# Antibody Fv variants against a Mytilus fucolectin domain protein

The target is the fucolectin tachylectin-4 pentraxin-1 domain-containing protein from Mytilus, or possibly one domain of it.

Target sequence: MLLVLLIHTTALLTAVAQHNLTRFGTATQSSNIGGGYAVYAIRPPISNDFSLKICSHTYVDHSSNKPAWWMFKFSFGYAYITNITIYYREGFARRMDGFKLCVANTSITPPVSDSCYEDPDPGLPNTTQTISFNQLGQYVIYFDSKGSKETSGRYDRPTVELCYVAIDGRFITIM

Starting Fv, with each chain numbered sequentially: VH: QVQLQESGPGLVAPSQSLSITCTVSGFSLTSYHVNWVRQPPGKGLEWLGMIKTSGKTYYNSALKSRLSISKDNSKSQVFLKMNSLHTDDTARYYCARGEDFWLGYWGQGTTLTVSS VL: DIVLTQSPASLSASVGETVTITCRASGNIDVYLAWYQQKQGKSPQLLVYYAKNLEDGVPSRFSGSGSGTQYSLKINSLQPDDFGSYYCQHAYSYPYTFGGGTKLEIK

Backbone model:
């Protein structure tokens, strides 16, 4: 009986709690338009639907070809990040072409020498997708420098439109 | 090469139902939303509703009890249905591709006359 | 629902003049506004999106401006092709709505 309890307790302890870490940080982005603030991507509801201004979105600057980015910083320092699920605005997967999703130790953009997932060619990415990282980081960065091929060219400049970013992992305190 | 084309009955009696089909080409209904807009003769534009890529629909508040929008992705068709027609529903009916929140590509429109 | 009030309802002008059309929203629409042109017997055409961005192929003599509840479309040096009707439309919330329109006529 004691050995069985110790085995069950050990199994419970080795089943390390994974947390949605999205609540434990702040968000910024390269630019804003209207009320599409970066913080919307870290607040409920968890949805791809942009019917009530629940998504962040950056400004499309036709006067420059600057990259577009969205950035999350943990308030408590570093976390061990297992998975990130992005909820990009529904119907606009074409704007995700060439995106990078990075776990980083600095706020530098473009992310340099950090672990990044890069959007594979060909085809349109899913607007909702889960990407595995399994690494320590302080920042999560969505980065797009390519832009998109819209049939009209209206959004041929880089833009970011994130409705929610779920960051799964566990707490790490490094002082 | 993006095209939208509306087809409908042309003339319908009051109290009957309207069914208009929007046939699209040059894009997929899994990648773009589609909106419906009408214009009574000599009057302005009125947004009727939309269907999103997911199939979720939104409607004009005043008309929502009479409107239904559906689609068939494999046939590249979007359907507008309106019940309990009045003579005030006489208008040109357009479908338009959503370019974000905006209507960048429009069909030619089809005229509906509601008359006894 | 957000109501868009366009003014003027109609406007007469000569080729070469500059005109301004306004669109007032009943509540804040935060630059979620577009302008459309409709020539007689034709489908509407998008001119301006996000209050100030020109659609591809729109001449630079068109410009949009505004924020909050007040928006304008300005047409410098009117050309014969510019006569027709103009509509604003918001997308701040559902339902989307159009303004009542402005008819621009040759003097």
């Amino acid at each position: 009986m004691l050995l069985v309890l110790l085995i069950h307790t050990t199994a419970l302890l080795t089943a390390v709690a994974q947390h949605n870490l999205t609540r434990f940080g702040t968000a910024t982005q390269s630019s804003n338009i209207g009320g599409g603030y970066a913080v919307y991507a870290i607040r409920p509801p968890i949805s791809n639907d942009f019917s009530l201004k629940i998504c962040s979105h950056t400004y499309v600057d036709h006067s420059s070809n600057k990259p577009a980015w969205w950035m999350f910083k943990f308030s408590f320092g570093y976390a061990y990040i297992t998975n990130i699920t992005i909820y990009y605005r529904e119907g606009f997967a074409r704007r995700m072409d060439g995106f990078k999703l990075c776990v980083a130790n600095t706020s530098i953009t473009p992310p340099v020498s950090d672990s990044c997932y890069e959007d594979p060619d060909p085809g349109l990415p899913n607007t909702t997708q889960t990407i595995s990282f399994n690494q320590l980081g302080q920042y999560v960065i969505y980065f797009d420098s390519k832009g998109s091929k819209e049939t009209s060219g209206r959004y041929d400049r880089p833009t970011v439109e994130l409705c929610y970013v779920a960051i799964d992992g566990r707490f790490i305190t490094i002082m | 090469q993006v095209q939208l084309q509306e087809s409908g009955p042309g003339l319908v009696a009051p109290s009957q139902s309207l069914s208009i089909t929007c046939t699209v080409s040059g894009f997929s209904l899994t990648s773009y939303h589609v909106n419906w807009v009408r214009q009574p003769p000599g009057k302005g534009l009125e947004w009727l509703g939309m269907i999103k890529t997911s199939g979720k629909t939104y409607y004009n508040s005043a008309l929502k009890s009479r409107l239904s929008i559906s689609k068939d992705n494999s046939k590249s068709q979007v359907f507008l249905k309106m019940n309990s027609l009045h003579t005030d529903d006489t208008a040109r009916y357009y479908c338009a591709r959503g370019e974000d929140f905006w209507l960048g590509y429009w069909g030619q429109g089809t005229t509906l006359t509601v008359s006894s | 629902d957000i109501v868009l009030t366009q003014s003027p309802a109609s406007l007469s002008a000569s080729v070469g003049e500059t005109v301004t059309i306004t669109c007032r929203a009943s509540g804040n629409i935060d630059v979620y506004l577009a302008w459309y042109q409709q020539k007689q017997g034709k489908s509407p055409q998008l001119l301006v999106y996000y209050a100030k961005n020109l659609e591809d192929g729109v001449p630079s003599r068109f410009s949009g401006s505004g924020s909050g509840t007040q928006y304008s479309l300005k047409i410098n040096s009117l050309q014969p092709d510019d006569f027709g009707s103009y509509y604003c439309q918001h997308a701040y919330s559902y339902p989307y709505t159009f303004g009542g329109g402005t008819k621009l006529e040759i003097k």

All structures and effects on binding come from a structure prediction model's assessment of the interface and are computed, not measured.

## 1. Heavy-chain F101W

Heavy-chain F101W is predicted to be damaging relative to the starting design, the initial template. In CDR-H3, Phe101 rests against target Phe50 and Arg89. The tryptophan variant cannot be placed reliably, so its contacts are unknown, but the larger ring may not fit this space. The template is unchanged.

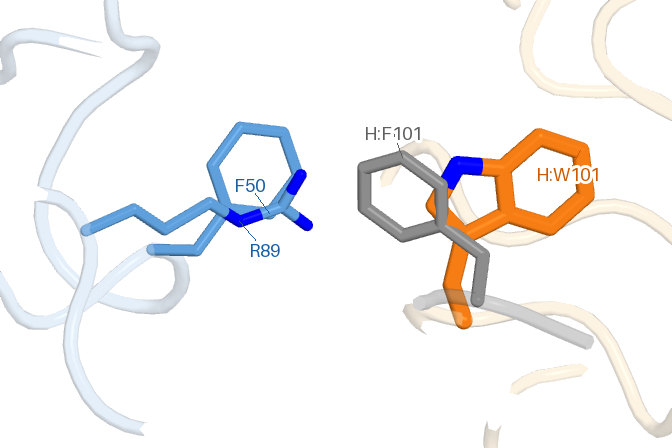
Heavy-chain F101W with target Phe50 and Arg89, showing the old side chain in gray, the new one in orange and target residues in blue. These views use one predicted model apiece and draw its polar contacts as dashes; some don't hold up in repeat predictions, and the text doesn't count them.

## 2. Light-chain S93K

Light-chain S93K gives a poorer predicted binder and is discarded. Ser93, in CDR-L3, has no consistent contact with the target, and the lysine variant's binding position is uncertain. No lost contact at this residue accounts for the result, although the added positive charge may be unfavorable near target Lys53.

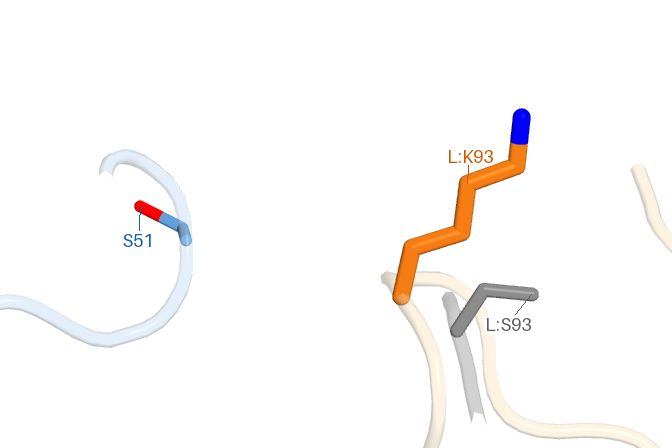
Light-chain S93K with target Ser51.

## 3. Heavy-chain D100F

Heavy-chain D100F produces a large predicted loss and is not kept. Asp100, in CDR-H3, forms salt bridges with target Arg89 and Arg95 and lies against target Tyr155, to which it hydrogen-bonds. The variant yields no dependable model of the complex. Phenylalanine cannot pair with the arginines by charge, which probably outweighs any relief from removing an acid close to target Glu161.

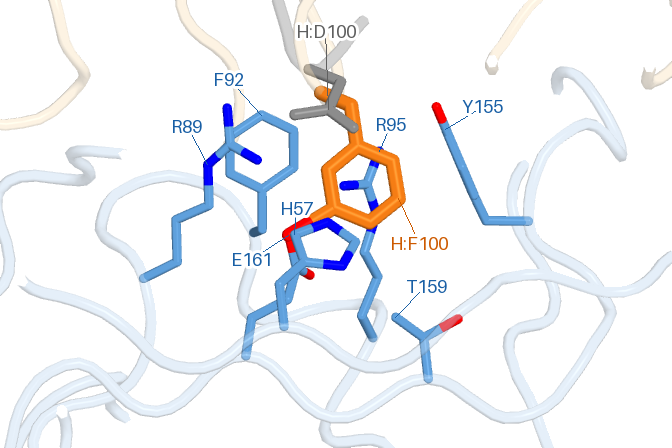
Heavy-chain D100F with target Arg89, Arg95, Tyr155 and Glu161.

## 4. Heavy-chain E99D and G104D

Together, heavy-chain E99D and G104D are predicted to be advantageous. Both lie in CDR-H3, where Glu99 pairs with target Arg154 and Gly104 only grazes it. The shorter Asp99 forms salt bridges with target Arg94, Arg95 and Arg154 and contacts Tyr155, despite sitting near acidic Glu150. Asp104 also pairs with Arg154.

Elsewhere, heavy-chain Lys52 and light-chain Tyr32 gain hydrogen bonds to the target backbone, while heavy-chain Ser54 and Tyr58 lose theirs to target Glu90 and Asp49, respectively. Better charge pairing with the arginine cluster is a plausible explanation, but neither mutation can be credited alone. This variant becomes the template.

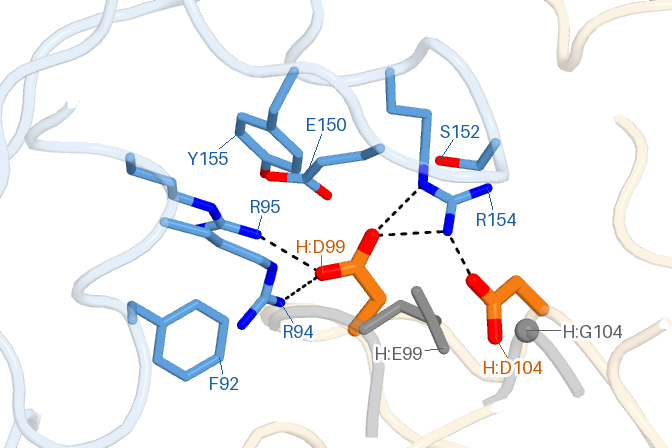
Heavy-chain E99D and G104D with target Arg94, Arg95, Glu150, Arg154 and Tyr155.

## 5. Heavy-chain H33Y

Heavy-chain H33Y produces a large predicted gain. His33, in CDR-H1, contacts target Phe92. Tyrosine preserves that contact and adds a hydrogen bond to target Arg89, suggesting that a longer aromatic side chain with a polar tip suits the site. Heavy-chain Thr53 and Trp102 also gain hydrogen bonds, to target Glu90 and Tyr155, respectively. The mutation joins the template.

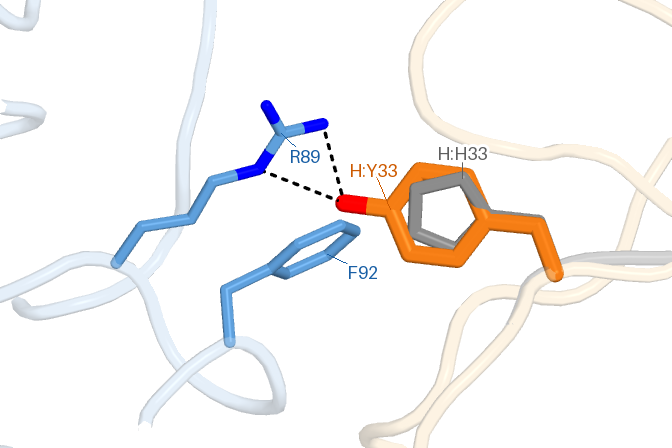
Heavy-chain H33Y with target Arg89 and Phe92.

## 6. Heavy-chain R97S

With heavy-chain R97S, the Fv is expected to be a much weaker binder. Arg97, at the base of CDR-H3, sits close to the similarly charged target Arg154, whereas serine makes no stable target contact. Although the potential repulsion disappears, heavy-chain Asp99 loses its salt bridges to target Arg94 and Arg95, and heavy-chain Tyr32 loses its hydrogen bond to target Glu150. New hydrogen bonds from Asp99 apparently do not compensate. Arg97 may support the loop's shape, and it is retained.

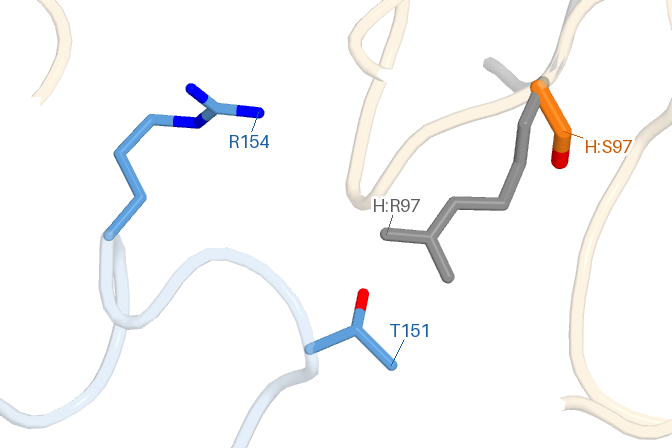
Heavy-chain R97S with target Thr151 and Arg154.

## 7. Heavy-chain S31R and light-chain Y32D

Combining heavy-chain S31R with light-chain Y32D is predicted to be severely damaging. In the template, Ser31 of CDR-H1 makes a backbone hydrogen bond to target Arg94. Tyr32 of CDR-L1 lies against target Ile33, Gly35, Leu52 and His57, hydrogen-bonding to His57 and the Gly35 backbone.

No reliable complex emerges for the variant. Arginine could be repelled by target Arg94, and aspartate lacks the ring that covers the other patch, so either mutation could be responsible. Both are dropped.

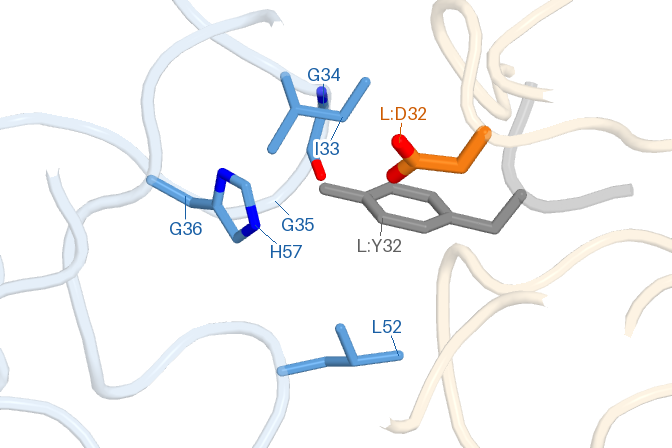
Light-chain Y32D with target Ile33, Gly35, Leu52 and His57.

## 8. Light-chain Y32H

Light-chain Y32H is a poorer predicted binder than the template. Histidine keeps only the contact with target Leu52, giving up tyrosine's interactions with target Ile33, Gly35 and His57. Light-chain Tyr92 also disengages from target Lys53. A smaller ring appears unable to span this surface, and Tyr32 stays.

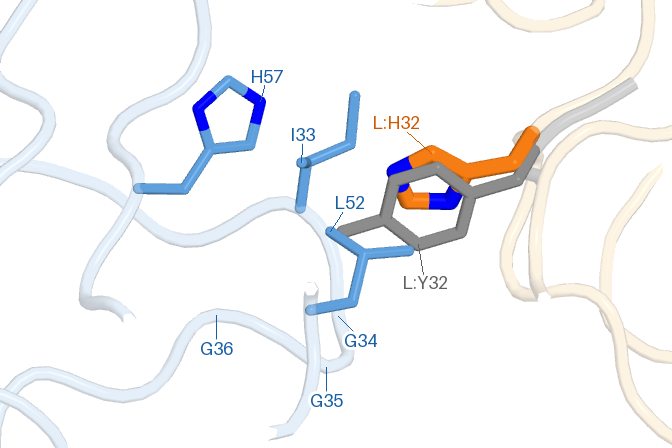
Light-chain Y32H with target Ile33, Gly35, Leu52 and His57.

## 9. Heavy-chain T53E and light-chain Y49F

Heavy-chain T53E with light-chain Y49F results in a large predicted loss. Thr53, in CDR-H2, hydrogen-bonds to the side chain and backbone of target Glu90 and contacts Gly91. Glutamate retains only marginal contact with Glu90, whose charge it shares. In the light-chain framework, Phe49 still meets target His62 and Arg154 but lacks tyrosine's hydrogen bond to His62. The heavy-chain mutation looks the more disruptive, though this variant does not separate the effects. Neither is carried forward.

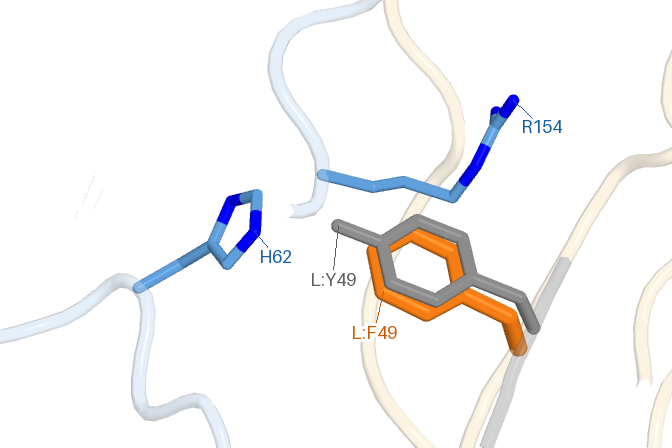
Light-chain Y49F with target His62 and Arg154.

## 10. Heavy-chain Y33H and F101L

The variant carrying heavy-chain Y33H and F101L is expected to be a far weaker binder. Restoring His33 removes the hydrogen bond to target Arg89 and, in this setting, the contact with Phe92. Leu101 touches target Phe50 but no longer reaches Leu52 as phenylalanine does. Heavy-chain Trp102 also loses its hydrogen bond to target Tyr155. Variant 5 suggests that the reversion contributes substantially, while leucine's share is unresolved. The template stands.

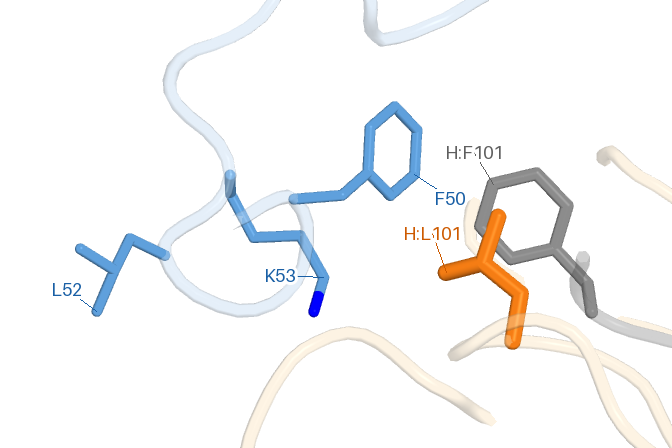
Heavy-chain F101L with target Phe50 and Leu52.

## 11. Heavy-chain G98F

Heavy-chain G98F gives a better predicted binder. Gly98, in CDR-H3, has no persistent target contact, and phenylalanine only brushes target Arg89, so direct contact explains little. Around it, heavy-chain Tyr33 exchanges its hydrogen bond to Arg89 for one to the backbone of target Glu90. Heavy-chain Ser54 settles against Glu90, and heavy-chain Tyr58 recovers its hydrogen bond to target Asp49. The ring may act indirectly, by filling space or restricting the loop. This variant is the new template.

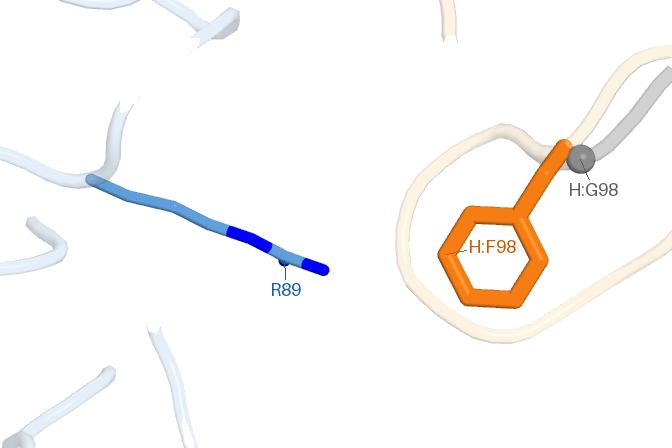
Heavy-chain G98F with target Arg89.

## 12. Light-chain S93D

Light-chain S93D is predicted to be tolerated, with essentially no change. Unlike serine, aspartate engages target Lys53 in a salt bridge, consistent with this position accepting an acid more readily than the lysine of variant 2. However, heavy-chain Asp99 loses its salt bridge to target Arg95, and light-chain Tyr32 loses its hydrogen bonds to the backbone of target Ile33 and Gly35. These changes may cancel out, and the template keeps Ser93.

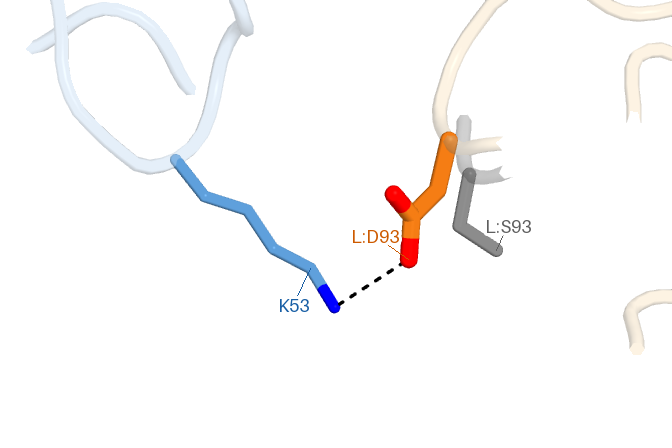
Light-chain S93D with target Lys53.

## 13. Heavy-chain Y33I

Heavy-chain Y33I leads to a predicted loss and is set aside. In the current template, Tyr33 lies against target Glu90 and Phe92 and hydrogen-bonds to the side chain and backbone of Glu90. Isoleucine makes only glancing contact with target Gly91 and Phe92. Taken with the histidine variants, this suggests that the site favors tyrosine's combination of reach, aromatic surface and hydroxyl group.

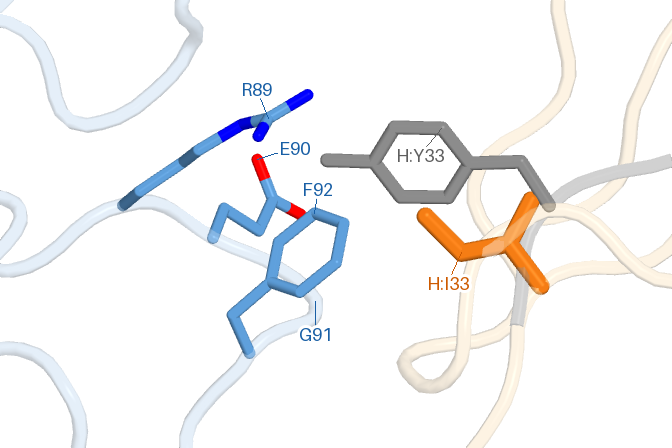
Heavy-chain Y33I with target Glu90, Gly91 and Phe92.

## 14. Heavy-chain Y32E and light-chain Y50F

The pairing of heavy-chain Y32E and light-chain Y50F is predicted to be damaging. Tyr32, in CDR-H1, rests against target Arg94 and hydrogen-bonds to Glu150. Glutamate replaces these interactions with a salt bridge to Arg94, and neighboring heavy-chain Ser31 loses its backbone hydrogen bond to that arginine. In CDR-L2, Phe50 preserves tyrosine's contacts with target Ile33, His57 and Tyr59. The contact changes point toward the heavy-chain mutation without isolating it, and neither is adopted.

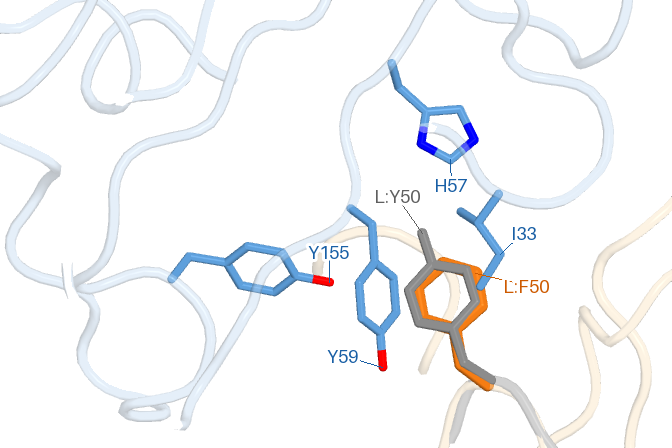
Light-chain Y50F with target Ile33, His57 and Tyr59.

## 15. Heavy-chain F98E

Heavy-chain F98E yields a much poorer predicted binder. Phenylalanine lightly touches target Arg89, but glutamate forms no lasting contact despite its complementary charge. In the heavy chain, Asp100 loses its backbone hydrogen bond to Arg89, and Phe101 separates from target His57. Another acid beside Asp99 and Asp100 may unsettle a loop that appears better served by an uncharged ring. Phe98 remains.

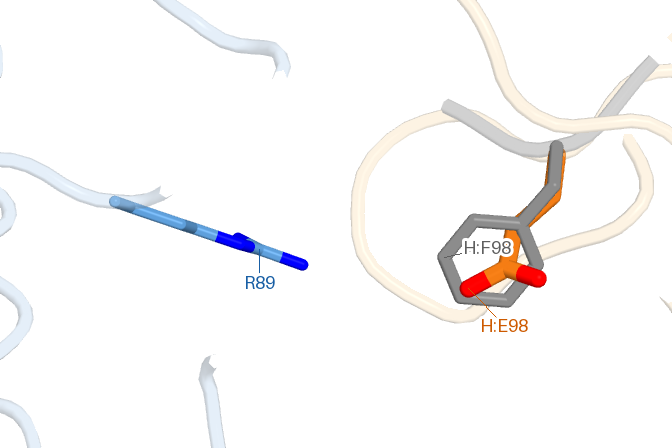
Heavy-chain F98E with target Arg89.

## 16. Light-chain Y49A

Light-chain Y49A is predicted to be tolerated, leaving the design about level with the template. This framework tyrosine now only skims target His62 and Tyr155, and alanine retains a faint contact with Tyr155. The position appears peripheral in this template, which keeps Tyr49.

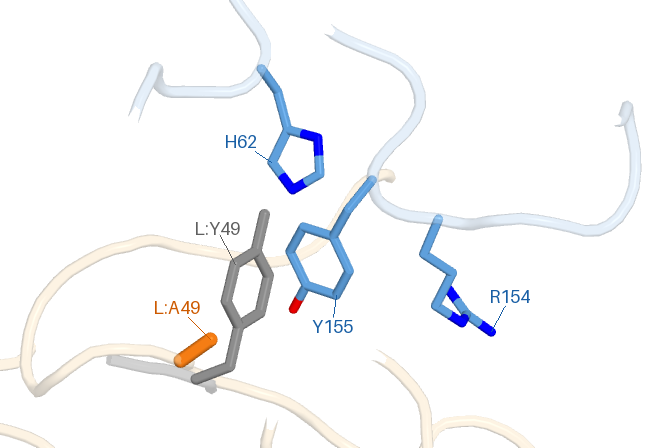
Light-chain Y49A with target His62, Arg154 and Tyr155.

## 17. Heavy-chain F101H

Heavy-chain F101H is expected to make a weaker binder and is not retained. Phe101 contacts target Phe50, Leu52 and His57, whereas the smaller, more polar histidine reaches only Phe50. Light-chain Tyr32 also loses its hydrogen bond to the backbone of target Gly35. Together with the tryptophan and leucine variants, this suggests a largely hydrophobic site matched to the size and shape of a phenyl ring.

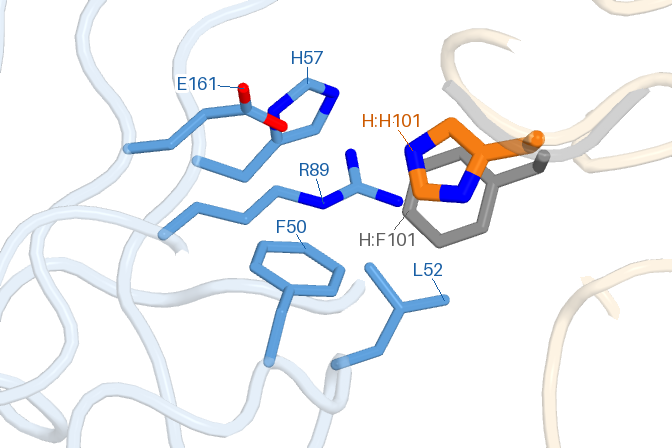
Heavy-chain F101H with target Phe50, Leu52 and His57.

## Final design

The best design is variant 11, which carries heavy-chain H33Y, G98F, E99D and G104D and the original light chain. It is expected to be a much stronger binder than the starting Fv, and its interface is modelled with confidence.

Final sequence: VH: QVQLQESGPGLVAPSQSLSITCTVSGFSLTSYYVNWVRQPPGKGLEWLGMIKTSGKTYYNSALKSRLSISKDNSKSQVFLKMNSLHTDDTARYYCARFDDFWLDYWGQGTTLTVSS VL: DIVLTQSPASLSASVGETVTITCRASGNIDVYLAWYQQKQGKSPQLLVYYAKNLEDGVPSRFSGSGSGTQYSLKINSLQPDDFGSYYCQHAYSYPYTFGGGTKLEIK

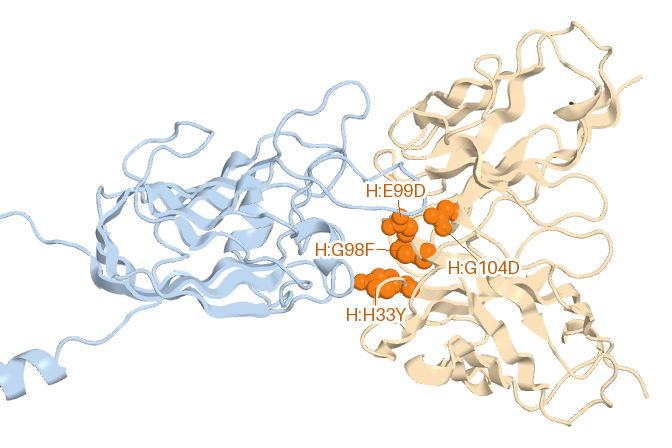
The final complex, with the target in pale blue, the binder in pale orange and side chains that differ from the start as orange spheres.

## What the predictions favor

The predictions favor an acidic CDR-H3 facing the target's arginines. Heavy-chain Asp100 pairs with target Arg89 and Arg95, Asp99 with Arg94 and Arg95, and Asp104 with Arg154, although the benefit of Asp99 and Asp104 is established only jointly. Heavy-chain Arg97 and Phe98 are preferred despite little direct contact, possibly because they support this loop.

Aromatic side chains of the appropriate size carry much of the remaining interface. The models favor heavy-chain Tyr33 against target Glu90 and Phe92, heavy-chain Phe101 against target Phe50, Leu52 and His57, and light-chain Tyr32 between the target's Ile33–Gly35 loop and His57. With less direct evidence, they support keeping heavy-chain Ser31 and Tyr32 at target Arg94, and a small, neutral hydrogen-bonding residue at heavy-chain position 53, facing target Glu90. Light-chain position 49 accepts alanine, and light-chain position 93 accepts aspartate.

The changes to avoid are removing heavy-chain Asp100 or Arg97, shrinking the central aromatic residues, enlarging heavy-chain Phe101, and placing glutamate at heavy-chain position 98 or lysine at light-chain position 93. A new salt bridge does not ensure a predicted gain when neighboring contacts are lost with it.